User: The target is a DUF1934 domain-containing protein from Erysipelothrix sp. HDW6A, or possibly one domain of it: MFNLIITITQKNSDDTTTLTDSHGSILNVDPSYLRILYTEPEGASVVLDVYEDEVSMKRHDTWLTQSVFHKSERTELIVSNEHGIVKFDVDVVSMRREENLLYIKYHLSQNNQHVDELEFECIWEPEE

The starting binder is a nanobody: QVQLVESGGGLVQPGGSLRLSCVASGFPLSVFDVNWFRQAPGKEREFVAGVGGLSGSTYYADSVKGRFTVSRDDAKNTVYLQMNSLKPEDTGVYYCKREFPPLFITLWGQGTQVTVSS

Computed backbone of the complex, before any changes:
Amino acid sequence: MFNLIITITQKNSDDTTTLTDSHGSILNVDPSYLRILYTEPEGASVVLDVYEDEVSMKRHDTWLTQSVFHKSERTELIVSNEHGIVKFDVDVVSMRREENLLYIKYHLSQNNQHVDELEFECIWEPEE
Amino acid sequence: QVQLVESGGGLVQPGGSLRLSCVASGFPLSVFDVNWFRQAPGKEREFVAGVGGLSGSTYYADSVKGRFTVSRDDAKNTVYLQMNSLKPEDTGVYYCKREFPPLFITLWGQGTQVTVSS
């Protein structure tokens, strides 16, 4: 496994951009599967499992966030902590994977009401 | 249309009170953190007060503790900021912001002017 810098860019519908540099690694890459693991500067741990038609995410800090992003099927995003559980519906608008990049644009809704539209970009490169 | 609209600002004398409202439309507010910020001329936005979505906990900047109270009415999809004992230093544009930190979701309102002056 390599020590990598993993840069996450997230943009919401209010054009607010969040950029986070994390340290991480990639496990057991083949054409059909990629696992990306990283720890955010504030201590959250993230696992991304990247398949041909979907990406699953588990993010753990004081919250546990679990989601599936599927190219063509509506899925759920679930966030939980000691106070309760929140569920959103996820619809992917576009998703692409390149040699060192993962991009997902998706809509979140709740009870058939639009909540936000987000762009998630994950870029990885060797540390140093 | 997903938006936050602040209201209740105005001109008030030192020692006076105002109640600001932040009304959400197009989405349910109850799961989101809602934070109030203010911006004085020539300064950056600063945190004032907030309420946690799931926790319901309230938080205050030191400069407003004991004078300001934040509250939430989920039936009206509204968060309030009660501002008492107002000072000239409280002058600025007050913004509400919904946040959902696990997903980095944010939305700002347009702001409402508060002016504390004799």

Where does it sit?

Advisor: It lies across the target's strands and neighboring loops. CDR3 reaches hydrophobic target residues such as Leu77, Val79 and Phe88, CDR2 lies by Trp63 and His83, and CDR1 lies by Val86 and Val115. Numbering is sequential along each chain, with no antibody scheme. All structures and binding effects here are computed predictions, not measurements.

User: What happens with G26N and P28L in CDR1?

Advisor: Predicted binding is improved. Pro28 only grazes the target's Gln110 and Gln113, whereas Leu28 rests against Gln113. Asn26, like the glycine, stays at the fringe near target His114. Leucine's longer reach may explain the gain, though neither mutation is tested alone. This candidate becomes the parent sequence.

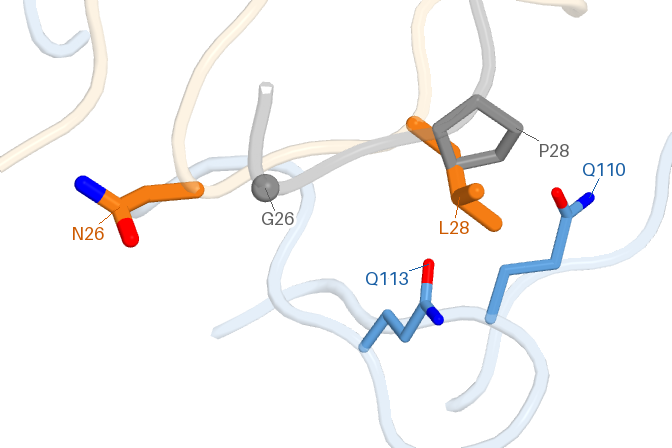
P28L and G26N near target Gln110 and Gln113, with old side chains gray, new ones orange and target residues blue. The close-ups each come from a single predicted structure, whose polar contacts are dashed; some don't hold up in repeat predictions, and the text doesn't count them.

User: And F27L, L28V and P102N together?

Advisor: They are predicted to destabilize the complex severely, and no reliable pose emerges. In the parent, Phe27 touches target Val115, Leu28 meets Gln113, and CDR3's Pro102 sits against Trp63 and Val79. Shrinking the CDR1 residues or putting a polar amide on that hydrophobic patch could each be costly.

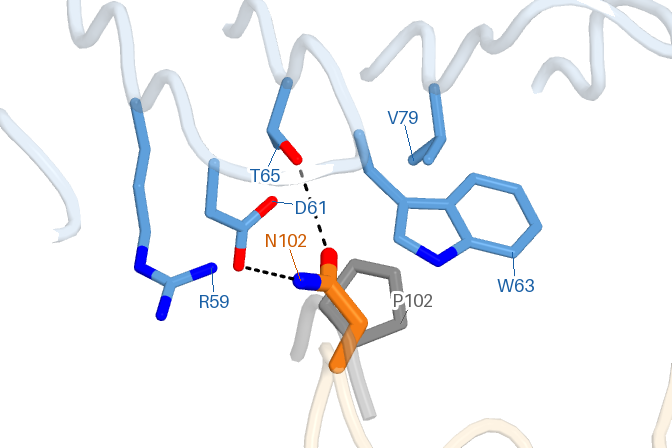
P102N with target Arg59, Asp61, Trp63, Thr65 and Val79.

User: What does T106E do in CDR3?

Advisor: Predicted binding is essentially unchanged. Thr106 skims the target's Asn12, Asp14 and Asp15. Glu106 leans on Thr16 and makes a backbone hydrogen bond to Asn12, but binder Trp108 loses its backbone bond to Asp14, and Phe104 loses contacts too. These effects may cancel, and the parent stays.

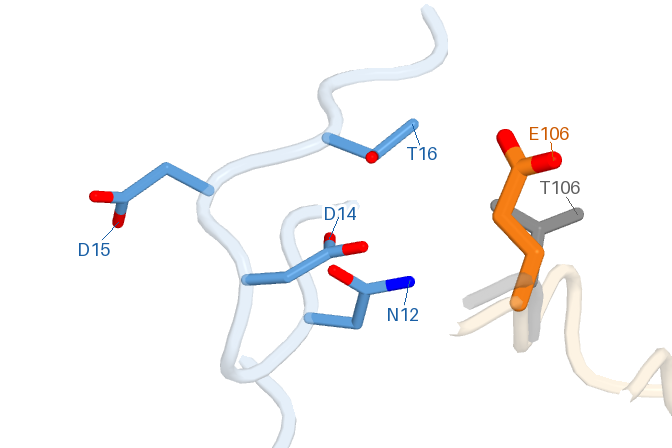
T106E with target Asn12, Asp14, Asp15 and Thr16.

User: How about L103V?

Advisor: It leaves predicted binding about the same, so Leu103 stays. Valine keeps this CDR3 position's contact with target Leu77 but loses the backbone hydrogen bond to Gln10. A smaller aliphatic side chain seems tolerable, and that bond appears dispensable.

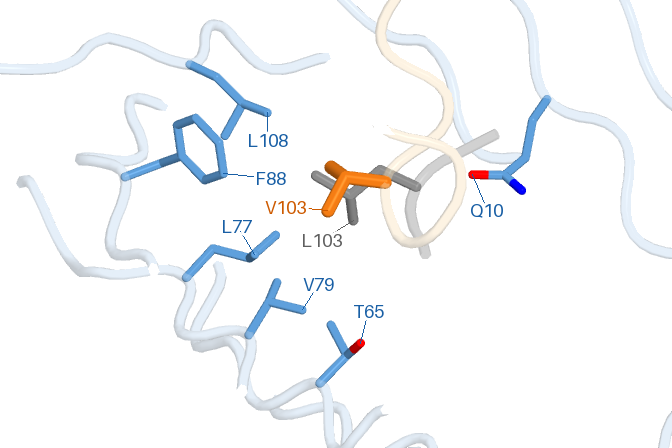
L103V with target Gln10, Thr65, Leu77, Val79, Phe88 and Leu108.

User: What about L54Y, R98K and I105V?

Advisor: Predicted binding is sharply reduced, and the nanobody cannot be placed with confidence. In the parent, CDR2's Leu54 touches target Trp63, Gly84 and Val86. In CDR3, Ile105 contacts Asp116 and Leu118, while Arg98 forms a salt bridge with Asp116 and a hydrogen bond to the Val115 backbone. Lysine keeps the charge but lacks arginine's fan of hydrogen-bond donors, though any of these mutations could be responsible.

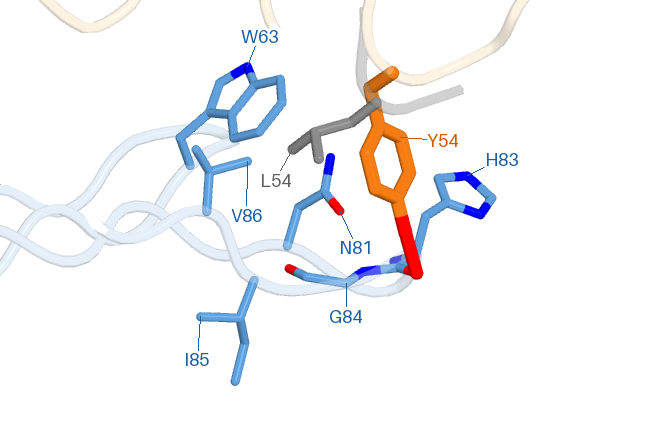
L54Y with target Trp63, Asn81, His83, Gly84, Ile85 and Val86.

User: And R98N by itself?

Advisor: This mutation is predicted to destabilize the complex greatly, leaving no dependable pose. Asparagine is short and neutral, so it cannot replace the salt bridge to target Asp116 and probably cannot reach the Val115 backbone. That suggests Arg98 is an anchor.

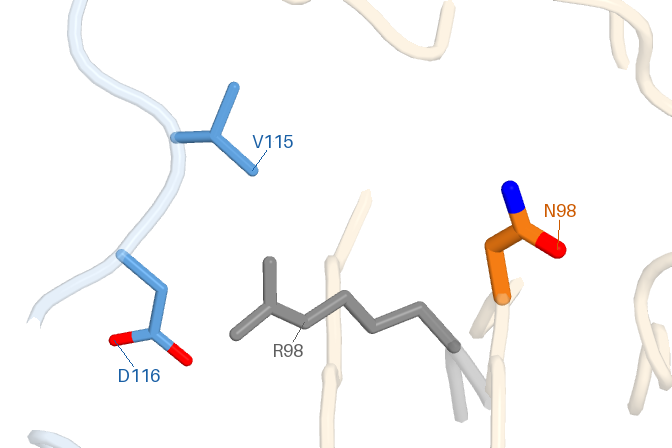
R98N with target Val115 and Asp116.

User: What does T106S change?

Advisor: Predicted binding holds about steady. Like threonine, serine only brushes the target's Asn12 and Asp14, so the missing methyl group seems to matter little. The parent is kept.

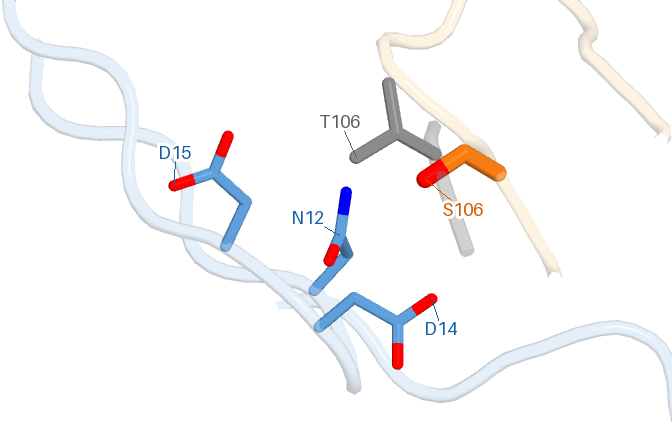
T106S with target Asn12, Asp14 and Asp15.

User: How do S55N and R98S fare?

Advisor: Predicted binding is much reduced, with no trustworthy pose. The parent's Ser55, in CDR2, touches target His83, and the effect of asparagine there cannot be separated out. Removing Arg98's charge and reach toward Asp116 could be enough, as R98N suggests.

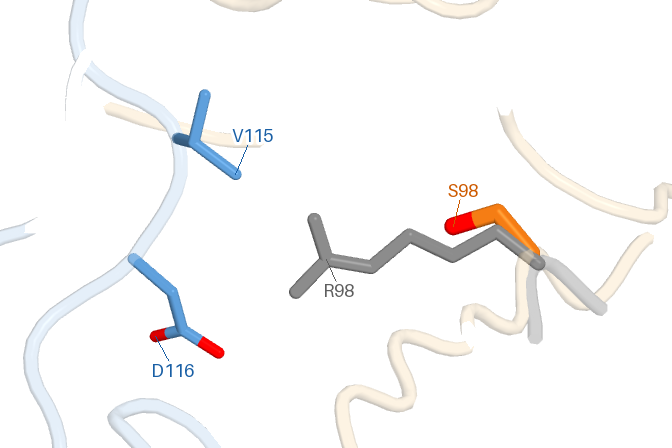
R98S with target Val115 and Asp116.

User: What if the mutation is L103Y?

Advisor: Tyrosine is predicted to destabilize the complex badly, and no convincing binding mode is found. Leucine rests on target Leu77 in largely hydrophobic surroundings. Since valine is tolerated, the likely difficulty is fitting a bulky ring and its polar hydroxyl there.

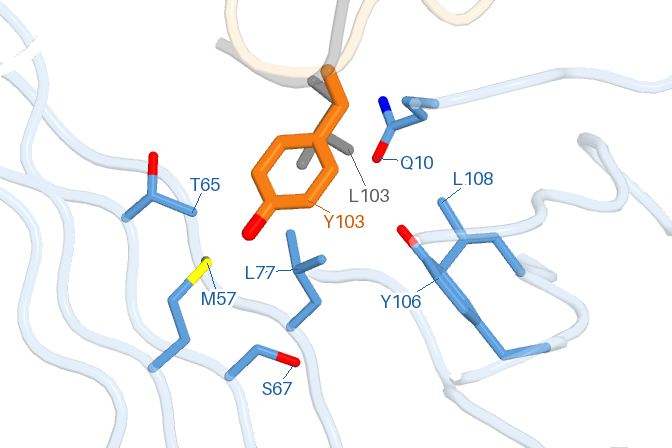
L103Y with target Gln10, Met57, Thr65, Ser67, Leu77, Tyr106 and Leu108.

User: And F27I, L28I and L103F?

Advisor: Predicted binding is greatly reduced. Ile27 has only a loose hold on target Val115, and Ile28 shifts from Gln113 to Gln110. Phe103 keeps Leu77 and adds Met57, Thr65 and Val79, but its backbone bond to Gln10 goes, as does Arg98's salt bridge to Asp116. The ring may gain contacts by displacing CDR3, although the CDR1 mutations could also contribute.

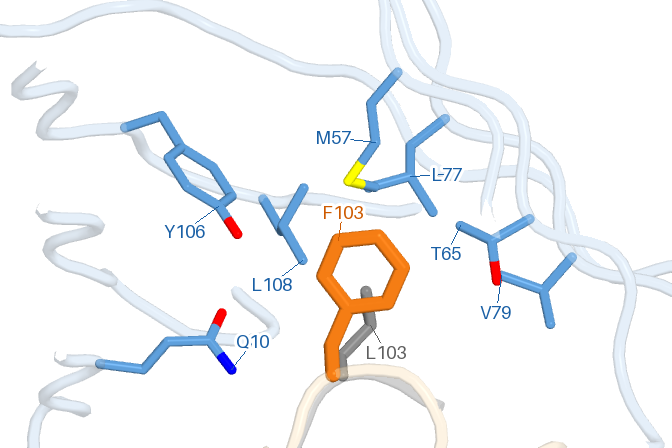
L103F with target Gln10, Met57, Thr65, Leu77, Val79, Tyr106 and Leu108.

User: What comes of F100W, L103E and L107I, all in CDR3?

Advisor: The set is predicted to destabilize the complex heavily, leaving the pose unresolved. In the parent, Phe100 covers target Val79 and Phe88, Leu103 meets Leu77, and Leu107 lies against Asp14. Burying a glutamate beside Leu77 is plausibly expensive, and tryptophan may crowd its neighbors, but the individual effects are unknown.

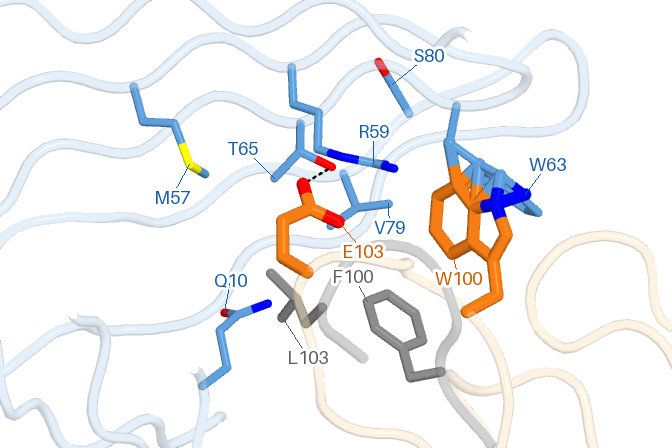
L103E and F100W with target Gln10, Met57, Arg59, Trp63, Thr65, Val79 and Ser80.

User: How about L54Y with L107R?

Advisor: Predicted binding is reduced. Tyr54 keeps target Trp63 but gives up leucine's contacts with Gly84 and Val86, and neighboring Ser55 leaves His83. Arg107 only grazes Asp14, forming no salt bridge despite the opposite charge. Either larger side chain may fit poorly.

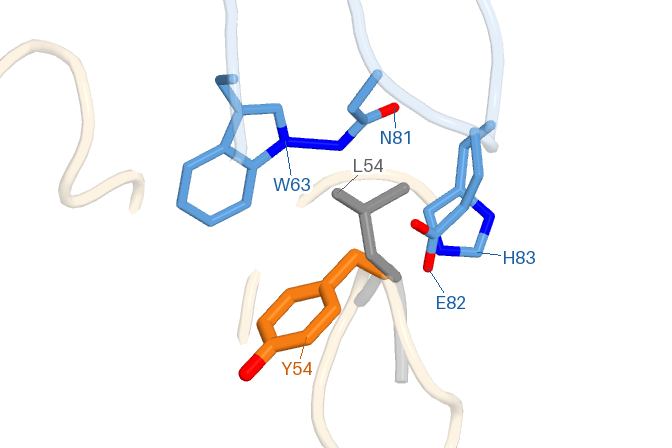
L54Y with target Trp63, Asn81, Glu82 and His83, the old binder overlaid on the new pose.

User: And S55L with I105V?

Advisor: This pair is predicted to destabilize the complex. Leu55 still touches target His83, and Val105 still meets Asp116 and Leu118, so those contacts do not explain the drop. Elsewhere, binder Val31 loses Phe88 and Phe104 loses a backbone hydrogen bond to Asn12, perhaps reflecting a small shift in fit.

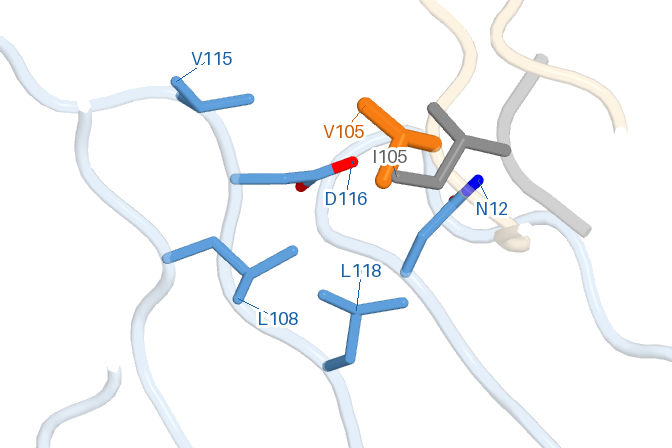
I105V with target Asn12, Leu108, Val115, Asp116 and Leu118.

User: What does L107G do?

Advisor: It is predicted to stabilize the complex substantially. Leucine presses against target Asp14, while glycine hardly meets it. Arg98 now forms a salt bridge with Asp14, and binder Val2 and Leu28 gain contacts with Ser13 and Val115, respectively. The hydrogen bonds from Arg98 to Val115 and from Trp108 to Asp14 are lost. Removing a greasy side chain beside a carboxylate probably makes room for the new charge pairing. This candidate is now the parent sequence.

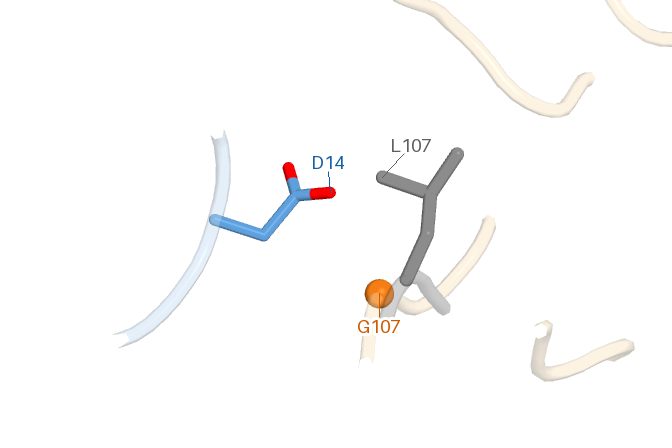
L107G with target Asp14.

User: What about G52R, S55D and T106E?

Advisor: Together they are predicted to stabilize the complex, and all are carried forward. Thr106 in this parent has a backbone hydrogen bond to target Asn12 and a hydrogen bond to Asp15. Glu106 keeps the first, gives up the second, and adds a backbone bond and close contact with Thr16. CDR2 positions 52 and 55 make no lasting target contact before or after. Since T106E alone makes no predicted difference in the earlier parent, the gain may depend on Gly107 or on indirect CDR2 effects.

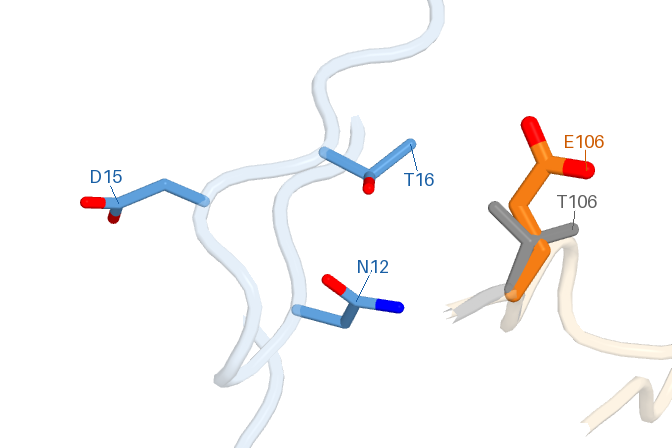
T106E with target Asn12, Asp15 and Thr16.

User: How does V31M in CDR1 fare?

Advisor: Predicted binding is strongly reduced. Val31 nestles against target Phe88 and Val115, whereas methionine leaves both for Val86. Both side chains are hydrophobic, so shape is the likely issue, with the compact valine fitting where a longer chain does not.

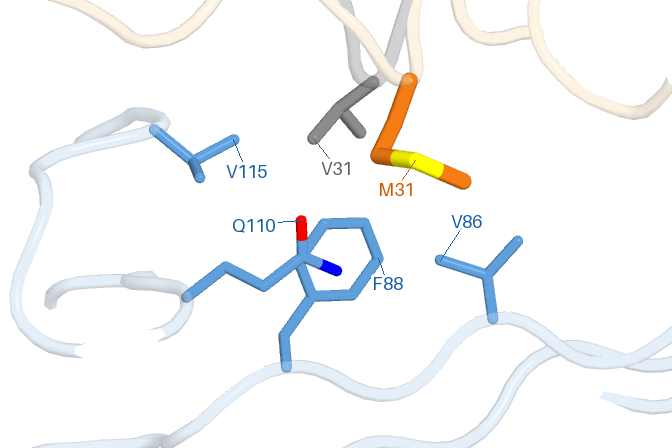
V31M with target Val86, Phe88, Gln110 and Val115.

User: And F104Y with G107S?

Advisor: Predicted binding is reduced. CDR3's Phe104 lies against target Gln10, Thr18 and Arg59. Tyr104 keeps only Arg59 of these, hydrogen bonding to it and to Glu40. Ser107 hydrogen bonds to Asp14, but Arg98's salt bridge to that residue disappears, as does Glu106's backbone bond to Thr16. Serine may compete with arginine for Asp14, though tyrosine could share the blame.

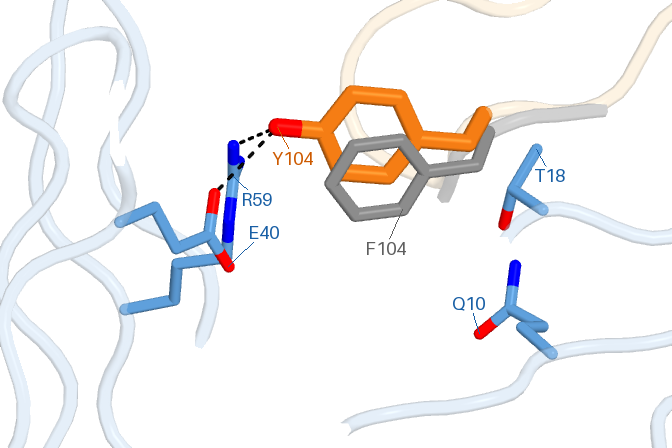
F104Y with target Gln10, Thr18, Glu40 and Arg59.

User: Which design is best overall?

Advisor: The one carrying G26N, P28L, G52R, S55D, T106E and L107G. Its predicted binding is greatly improved over the start, and its modelled interface is confident.

Its sequence is: QVQLVESGGGLVQPGGSLRLSCVASNFLLSVFDVNWFRQAPGKEREFVAGVRGLDGSTYYADSVKGRFTVSRDDAKNTVYLQMNSLKPEDTGVYYCKREFPPLFIEGWGQGTQVTVSS

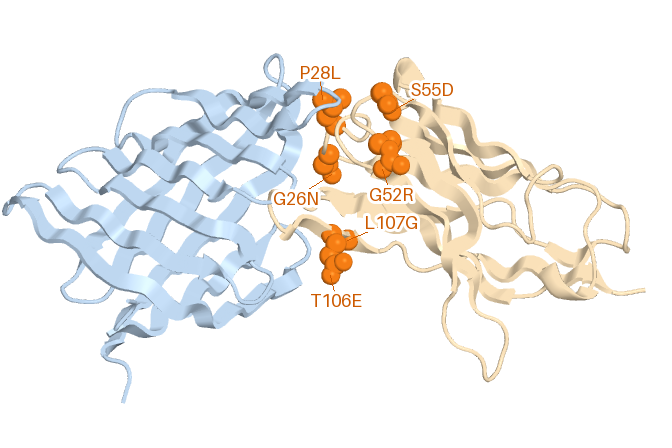
The whole final complex, with the target pale blue, the binder pale orange and side chains that differ from the start as orange spheres.

User: What does this target want from a binder?

Advisor: The predictions favor a hydrophobic CDR3 tip with a charged anchor beside it. Arg98 pairs with target Asp14 and Asp116, and glycine at 107 appears to leave it room. Phe100 and Pro102 cover target Trp63, Val79 and Phe88 between them, while position 103 suits leucine or valine against Leu77. Phe104 and Ile105 extend the interface, though neither is varied alone. Position 106 is more permissive and hydrogen bonds through its backbone.

Around that core, the predictions favor a compact valine at 31 against target Phe88 and Val115. The best design also has Leu28 by Gln110 and Gln113, and Leu54 by Trp63.

They argue against replacing Arg98, lengthening Val31, putting tyrosine at 103 or restoring a bulky side chain at 107. Phenylalanine or glutamate at 103 and tyrosine at 54 also look unfavorable, though only in combinations. Extra contacts or hydrogen bonds do not improve predicted binding in the candidates where they come with the loss of an Arg98 salt bridge.